The starting design was a 68-residue minibinder modelled against a dienelactone hydrolase family protein from Actinomycetes, possibly a single domain of that protein. It lay with one strand paired to a strand of the target and its helix across a neighbouring, largely hydrophobic surface. Every structure and outcome described here was computed, and no binding was tested experimentally.

Target sequence: MPNIIDVVTTPDGTCTVHLFTPDGPESQVPWPAVVMYPDAGGVRDTFEQMAAKLAGFGYAVLLPDVYYRTADWAPFDMATVFSDPKERGRLFSMIGSVTPDRMAADAGAFFDYLAARPEVAGERFGVCGYCMGGRTSLMVAGRLPDRVAAAAS

Starting design: DVFVFVDEDGDYVYYYYDDDDDGYYYYFVMVGNVSLLVNISKSDASDEAVKEALRPAKRFARNVQQLV

A model of the two together, with the target as the first chain:
Amino acid sequence: MPNIIDVVTTPDGTCTVHLFTPDGPESQVPWPAVVMYPDAGGVRDTFEQMAAKLAGFGYAVLLPDVYYRTADWAPFDMATVFSDPKERGRLFSMIGSVTPDRMAADAGAFFDYLAARPEVAGERFGVCGYCMGGRTSLMVAGRLPDRVAAAAS
Amino acid sequence: DVFVFVDEDGDYVYYYYDDDDDGYYYYFVMVGNVSLLVNISKSDASDEAVKEALRPAKRFARNVQQLV
């Protein structure tokens, strides 16, 4: 699956995003688009793989680095993060930085980015996520009902 | 207030409106283990509009379910 790395300007800065699109001769523009929100561990290979798989079903999938306000944040080892007090503390600090107001403002920018792309269909988009990302998806759907067609958690 | 109906697939669909009356109805349905929320403007909401919104949204939810 194509994986385009791009930046989205938000009210708080520059957010790195990954855009995954359908592939193959049967894929036809324009595509419905979805923002996929990661869990508390943030963007990592697991979410890139899930975003690519979802794109394979015919969606343009945007996977944003929701932790972009912390420059060059170190990846978490999700297998051990909760049993290491220092890493647990760092994780909760990152989680605390992802407030509803910030996520709603970021989401507006993500939707504007998608709407501006010629290969993306429509002006209302899907959102999805897991754990923390699932809660973010539902919050965004409620805060921006004119921008969200469906939220899957 | 929460209302309920059975859709064309036999699924229970719950719907409500925001207490602040943002002009939208919110439709909730479980698709396997995926929670699906669909919102429709009250001015556009009709039985047919709900059907036409739920079909692609349920397909989206089924695709999300397959990611795990």

In the binder's fourth strand, Ser35 and Leu37 made backbone hydrogen bonds with target Ser153 and Ala151, while Asn39 bonded to target Arg124 and Pro145. The binder's helix presented Phe60, Asn63, Val64, Gln66 and Leu67. Each design was made from, and compared with, the best sequence so far, termed the parent sequence. Replacements always refer to the binder.

Design 1 combined F60Y and L67I in the helix. Phe60 had rested against target Val34, Tyr59, Gly126, Val127, Ala150 and Ala152, and Leu67 against target Met50, Lys53 and Leu54. The result was a large predicted loss. Tyr60 hydrogen-bonded to the backbone of target Val127 but left Gly126, and Ile67 added target Phe57. Binder Val64 and Gln66 each lost a contact, suggesting that the added hydroxyl or the β-branched isoleucine had shifted the helix.

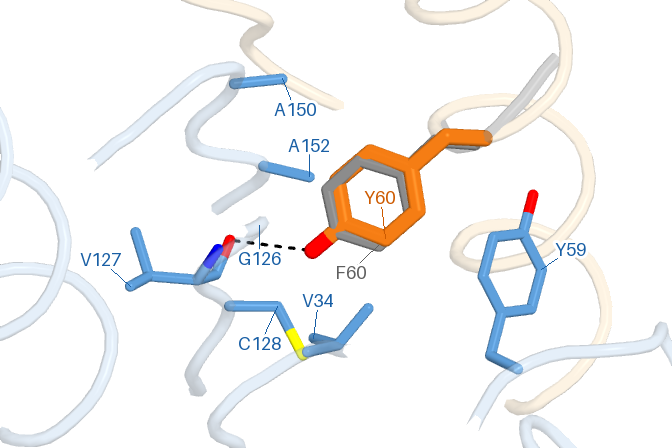
F60Y is shown with target Val34, Tyr59, Val127 and Ala150, with the old side chain gray, the new one orange and target residues blue. Throughout, dashed lines are the polar contacts of just the one model drawn; the text follows the consensus of the predictions, so the two can differ.

Design 2 carried V38W in the pairing strand and N63L in the helix. Val38 had only grazed target Ala149 and Ala150, whereas Asn63 had touched target Phe57 and Tyr59 and hydrogen-bonded to the latter. A predicted loss followed. Trp38 packed against target Ala150, and Leu63 kept both aromatic neighbours but could not form the hydrogen bond. Binder Asn39 also lost contacts, so strand crowding and the missing bond were both plausible causes.

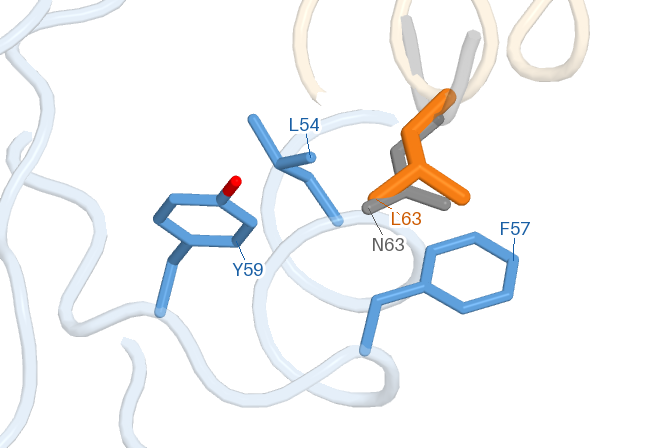
N63L is shown beside target Leu54, Phe57 and Tyr59.

Design 3 paired Y24F, in the third strand, with F60I. Tyr24 had lain against target Pro145 and Asp146, and Phe60 in the hollow around target Val34 and Ala150. The predicted loss was large, and the binder could not be placed reliably. Isoleucine may have filled the hollow poorly, although removal of the Tyr24 hydroxyl could have contributed.

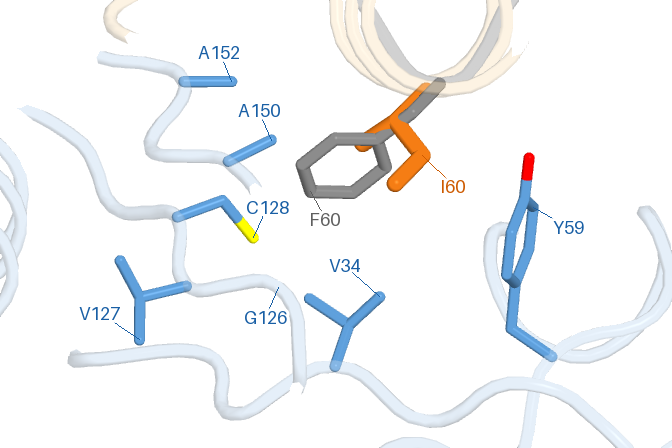
F60I is shown among target Val34, Tyr59, Ala150 and Ala152.

Design 4 introduced L36F and Q66F. Strand residue Leu36 had scarcely reached target Ala150 and Ala151, while Gln66 had contacted target Phe57 and made a backbone hydrogen bond to target Lys53. This gave a large predicted loss and no dependable binding geometry, leaving no contacts from which to tell which ring was responsible.

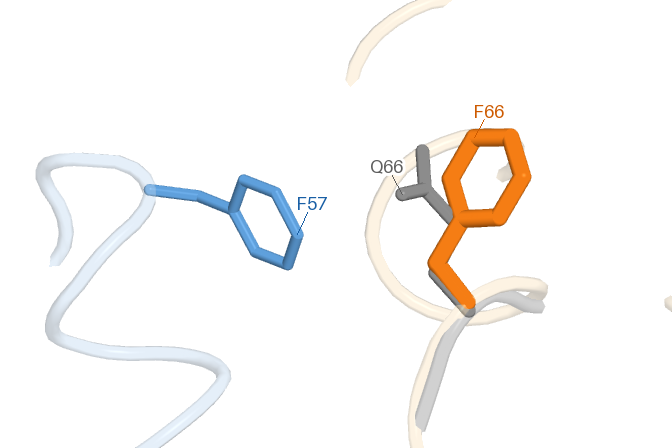
Q66F is shown next to target Phe57.

In design 5, F60M and L67W altered the helix residues facing the hollow at target Val34 and the patch at target Met50, Lys53 and Leu54. A large loss was predicted, with the binder's position uncertain. Flexible methionine may have been a poor substitute for a flat ring, or tryptophan too bulky for the leucine site.

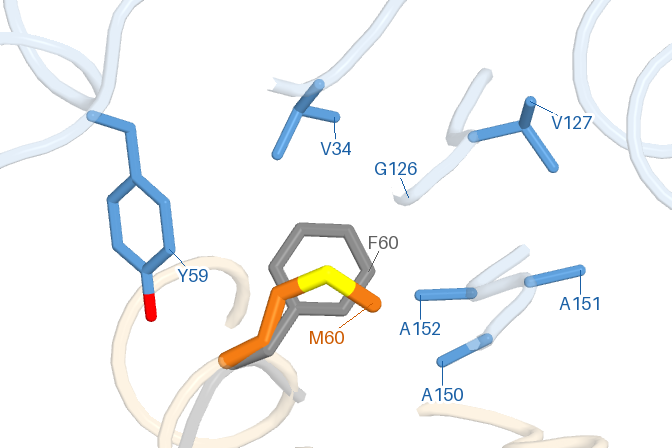
F60M is shown with target Val34, Tyr59, Ala150 and Ala152.

Design 6 comprised Y24I, F60L and N63Q, at positions that had contacted target Pro145 and Asp146, the hollow, and target Phe57 and Tyr59, respectively. Together they produced a large predicted loss. Gln63 preserved the hydrogen bond, but Ile24 touched only target Pro145, and Leu60 only target Val34 and Tyr59. The smaller side chains probably left hydrophobic surface uncovered.

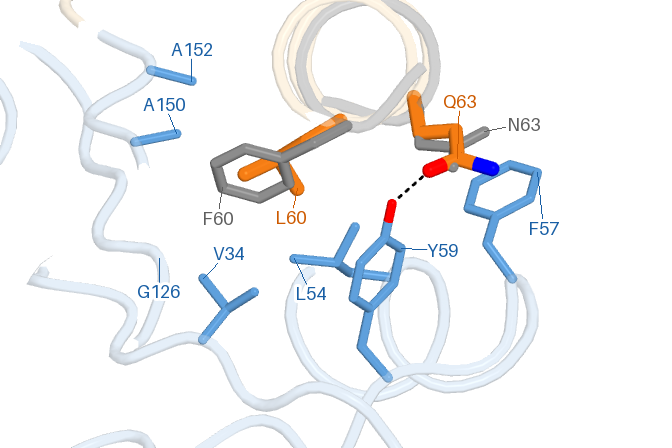
F60L and N63Q are shown with target Val34, Phe57, Tyr59 and Ala150.

Design 7 joined Y24N to V64I. Tyr24 had covered target Pro145 and Asp146, and the helix residue Val64 had met target Cys128 and Ala152. The pair brought a predicted loss. Asn24 only brushed target Pro145, while Ile64 kept target Cys128 but exchanged Ala152 for Leu54. Either the missing ring or the altered helix packing could have been the cause.

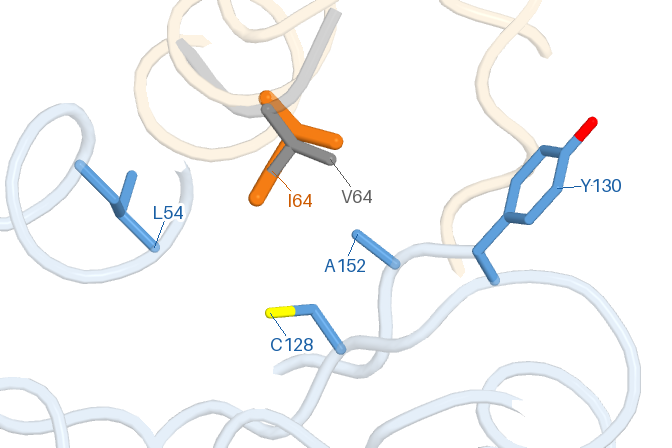
V64I is shown with target Leu54, Cys128, Tyr130 and Ala152.

Design 8 combined V64I, again at the contact with target Cys128 and Ala152, with N33Y in a loop that lightly touched target Ser153. It scored as a predicted loss. Tyr33 remained peripheral, Ile64 made the same exchange as before, and binder Leu67 lost target Met50. The recurrence suggested that an extra methyl group fitted poorly here, although V64I was never examined alone.

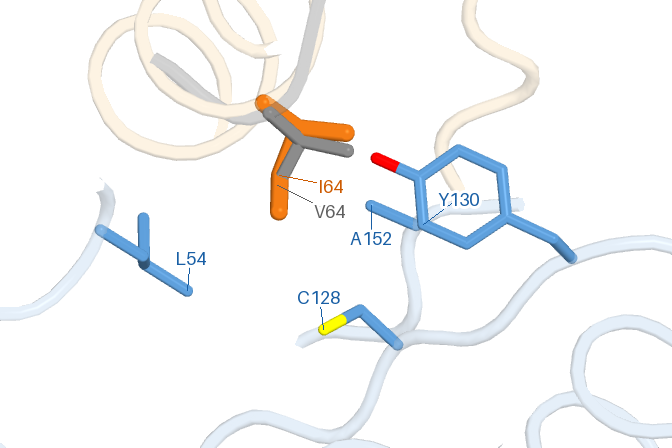
V64I in design 8 is shown near target Leu54, Cys128 and Ala152.

Design 9 placed F60D, N63D and V64Y in the helix, where the original residues had contacted the hollow, target Phe57 and Tyr59, and target Cys128 and Ala152. The outcome was a large predicted loss without a trustworthy pose. Burying a carboxylate among nonpolar groups is costly, and tyrosine may have overfilled the valine site.

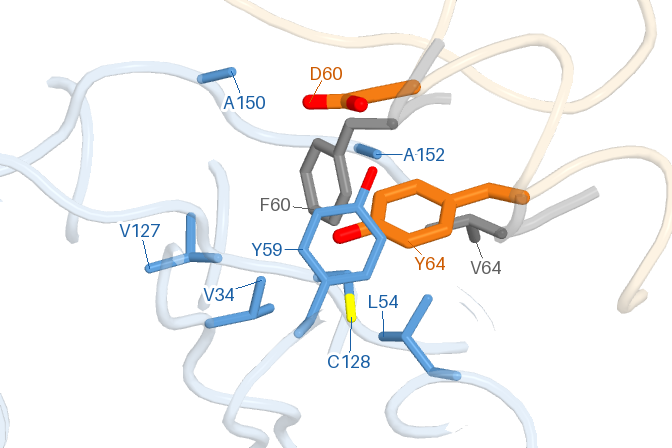
F60D and V64Y are shown near target Val34, Tyr59, Cys128 and Ala152, with the variant superposed on the parent's pose.

Design 10 made the replacements V38I and N63H. Val38 had lain at the fringe of target Ala149 and Ala150, and Asn63 had contacted target Phe57 and bonded to Tyr59. This yielded a predicted gain, and the design became the parent sequence. Ile38 packed against target Ala150, while His63 retained both aromatic contacts and the hydrogen bond. Isoleucine probably added reach while still suiting a strand, and imidazole offered a polar ring to two aromatic neighbours, but their contributions were not separated.

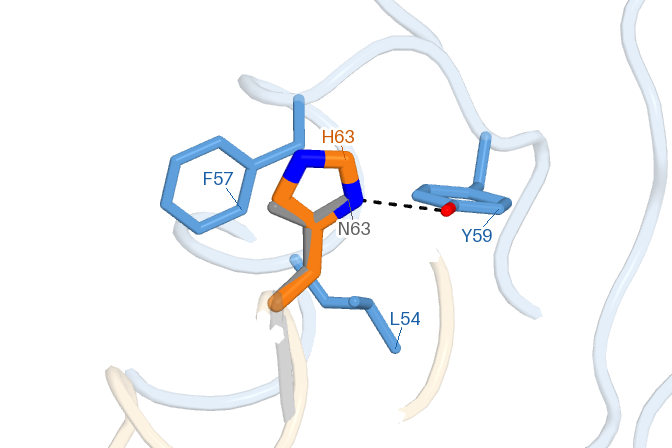
N63H is shown beside target Leu54, Phe57 and Tyr59.

Design 11 contained L37F, A57P and H63F. Leu37 had contacted target Leu138 alongside its backbone bond to Ala151, helix residue Ala57 had skimmed target Ala150, and His63 had bonded to target Tyr59. A large predicted loss resulted. Phe37 added target Ala141 and Pro57 packed against target Ala150, but Phe63 lacked the hydrogen bond and binder Val64 left target Cys128. Proline may also have distorted the helix.

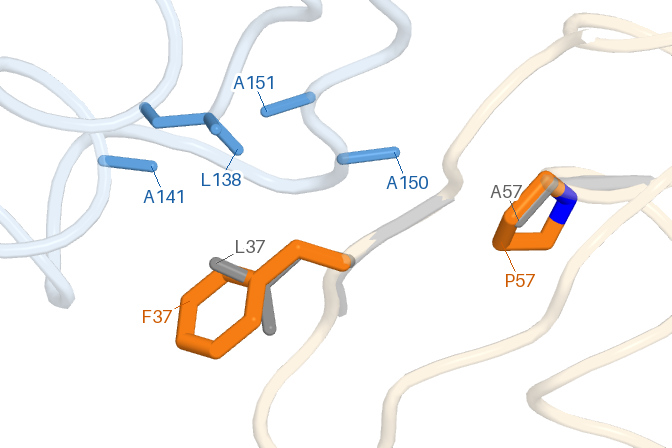
L37F and A57P are shown with target Leu138, Ala141, Ala150 and Ala151.

Design 12 combined F60Y, in the hollow, with H63L, at the contact with target Phe57 and Tyr59. The predicted loss was large. Tyr60 again bonded to the backbone of target Val127 and left Gly126, while Leu63 gave up the bond to target Tyr59. As in design 1, the new tyrosine hydrogen bond apparently did not offset the other changes.

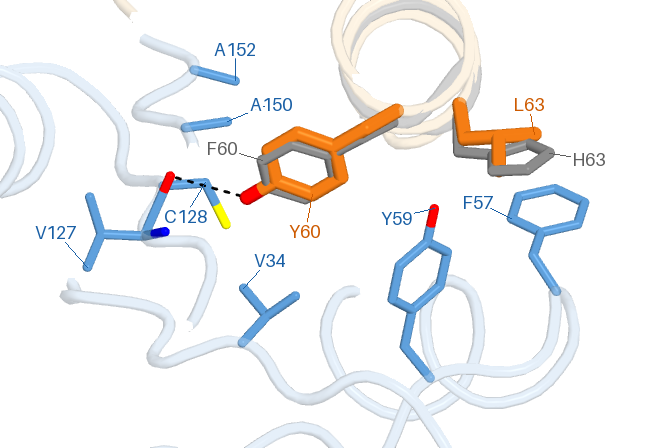
F60Y and H63L are shown with target Val34, Phe57, Tyr59 and Val127.

Design 13 carried S35A and A57S. Ser35 had paired through its backbone with target Ser153, and Ala57 had been marginally in contact with target Ala150. These small changes gave a predicted loss. The pairing survived and Ser57 stayed marginal, although binder Asn39 lost its bond to target Pro145. The contacts explained little, but alanine generally favors strands less than serine does, and serine favors helices less than alanine.

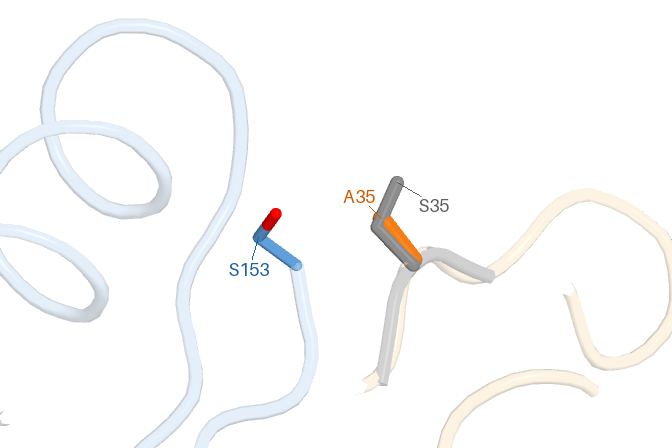
S35A is shown opposite target Ser153.

Design 14 coupled F60N with L67I, changing the residues that had occupied the hollow and covered target Met50, Lys53 and Leu54. It incurred a large predicted loss, and no reliable complex emerged. A small polar amide probably could not replace the buried ring, though Ile67 may have shared responsibility.

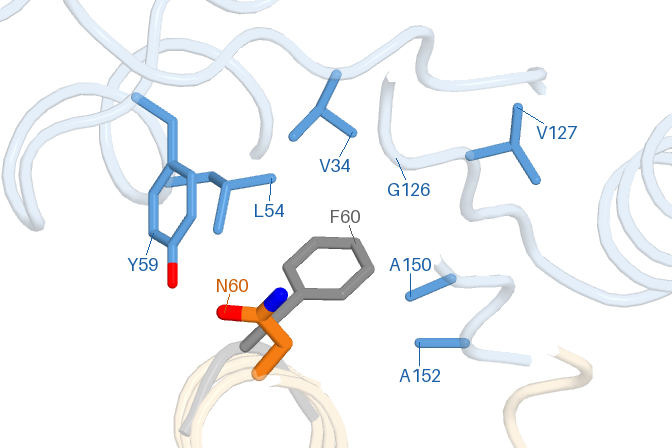
F60N is shown among target Val34, Tyr59, Ala150 and Ala152, with the variant overlaid on the parent's pose.

Design 15 introduced S35T, L37Q and V68Q. Ser35 and Leu37 had paired with target Ser153 and Ala151, Leu37 had also touched target Leu138, and terminal Val68 had made no lasting contact. A gain was predicted, making this the new parent sequence. Both backbone bonds persisted, Gln37 relinquished target Leu138, and Gln68 grazed target Tyr130. Binder Tyr26 reached target Pro145, and binder Asn39 traded bonds to target Arg124 and Pro145 for one to the Ala141 backbone, while keeping its own backbone bond to Arg124. Threonine's strand preference and this rearrangement may have helped, but no replacement could be credited individually.

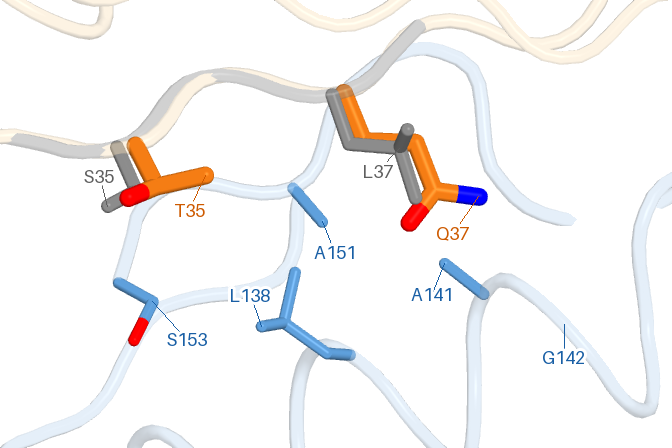
L37Q and S35T are shown with target Leu138, Ala141, Ala151 and Ser153.

Design 16 paired V34M with Q66A. Binder Val34, in the pairing strand, had contacted target Ala152, and Gln66 had met target Lys53 and Phe57. Predicted binding was essentially unchanged, and the parent sequence was retained. Met34 added target Ser153, and binder Val64 gained contacts with target Leu54 and Tyr130. Ala66 kept both the backbone bond and the contact with target Phe57, suggesting that neither required glutamine.

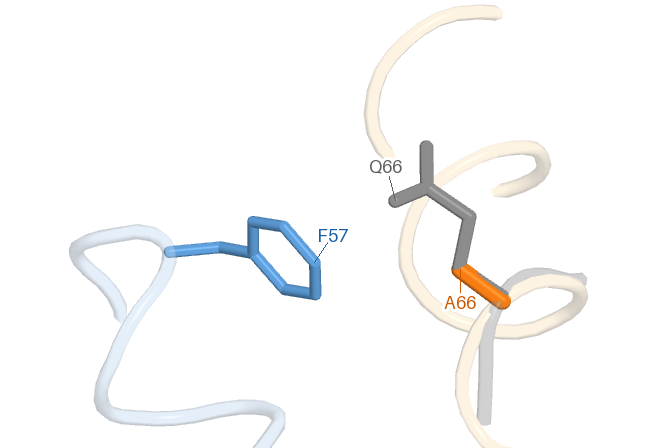
Q66A is shown next to target Phe57.

Design 15 was the best overall, carrying S35T, L37Q, V38I, N63H and V68Q. It represented a large predicted gain over the starting design, and its interface was modelled with confidence.

Final sequence: DVFVFVDEDGDYVYYYYDDDDDGYYYYFVMVGNVTLQINISKSDASDEAVKEALRPAKRFARHVQQLQ

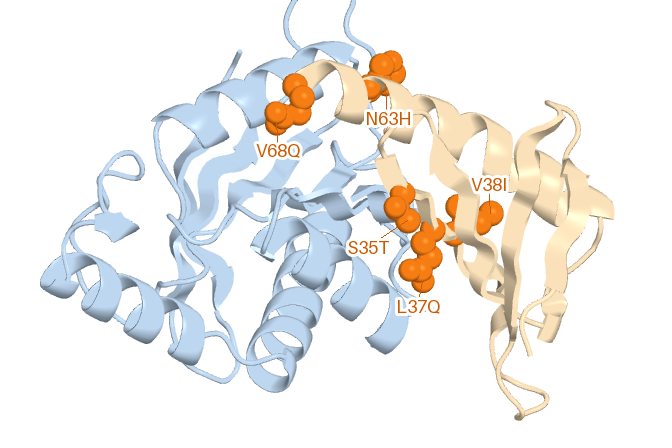
The final complex is shown with the target pale blue, the binder pale orange and side chains differing from the start as orange spheres.

Overall, the predictions favored a binder that paired with target Ala151 and Ser153 through the backbone at positions 37 and 35, with β-branched residues at 35 and 38 and a hydrogen-bonding Asn39 beside target Arg124 and Ala141. Binder Tyr24 and Tyr26 covered target Pro145. On the helix, the preferred pattern was phenylalanine at 60 in the hollow around target Val34 and Ala150, a polar ring at 63 bonded to target Tyr59, compact valine at 64 against target Cys128 and Ala152, and leucine at 67 on target Met50 and Leu54. Every design that replaced Phe60 showed a large predicted loss, although each contained other replacements. With the same caveat, the predictions argued against purely nonpolar residues at 63, enlargement of 64, and replacement of Tyr24 or Leu67, whereas binder positions 34 and 66 tolerated methionine and alanine together.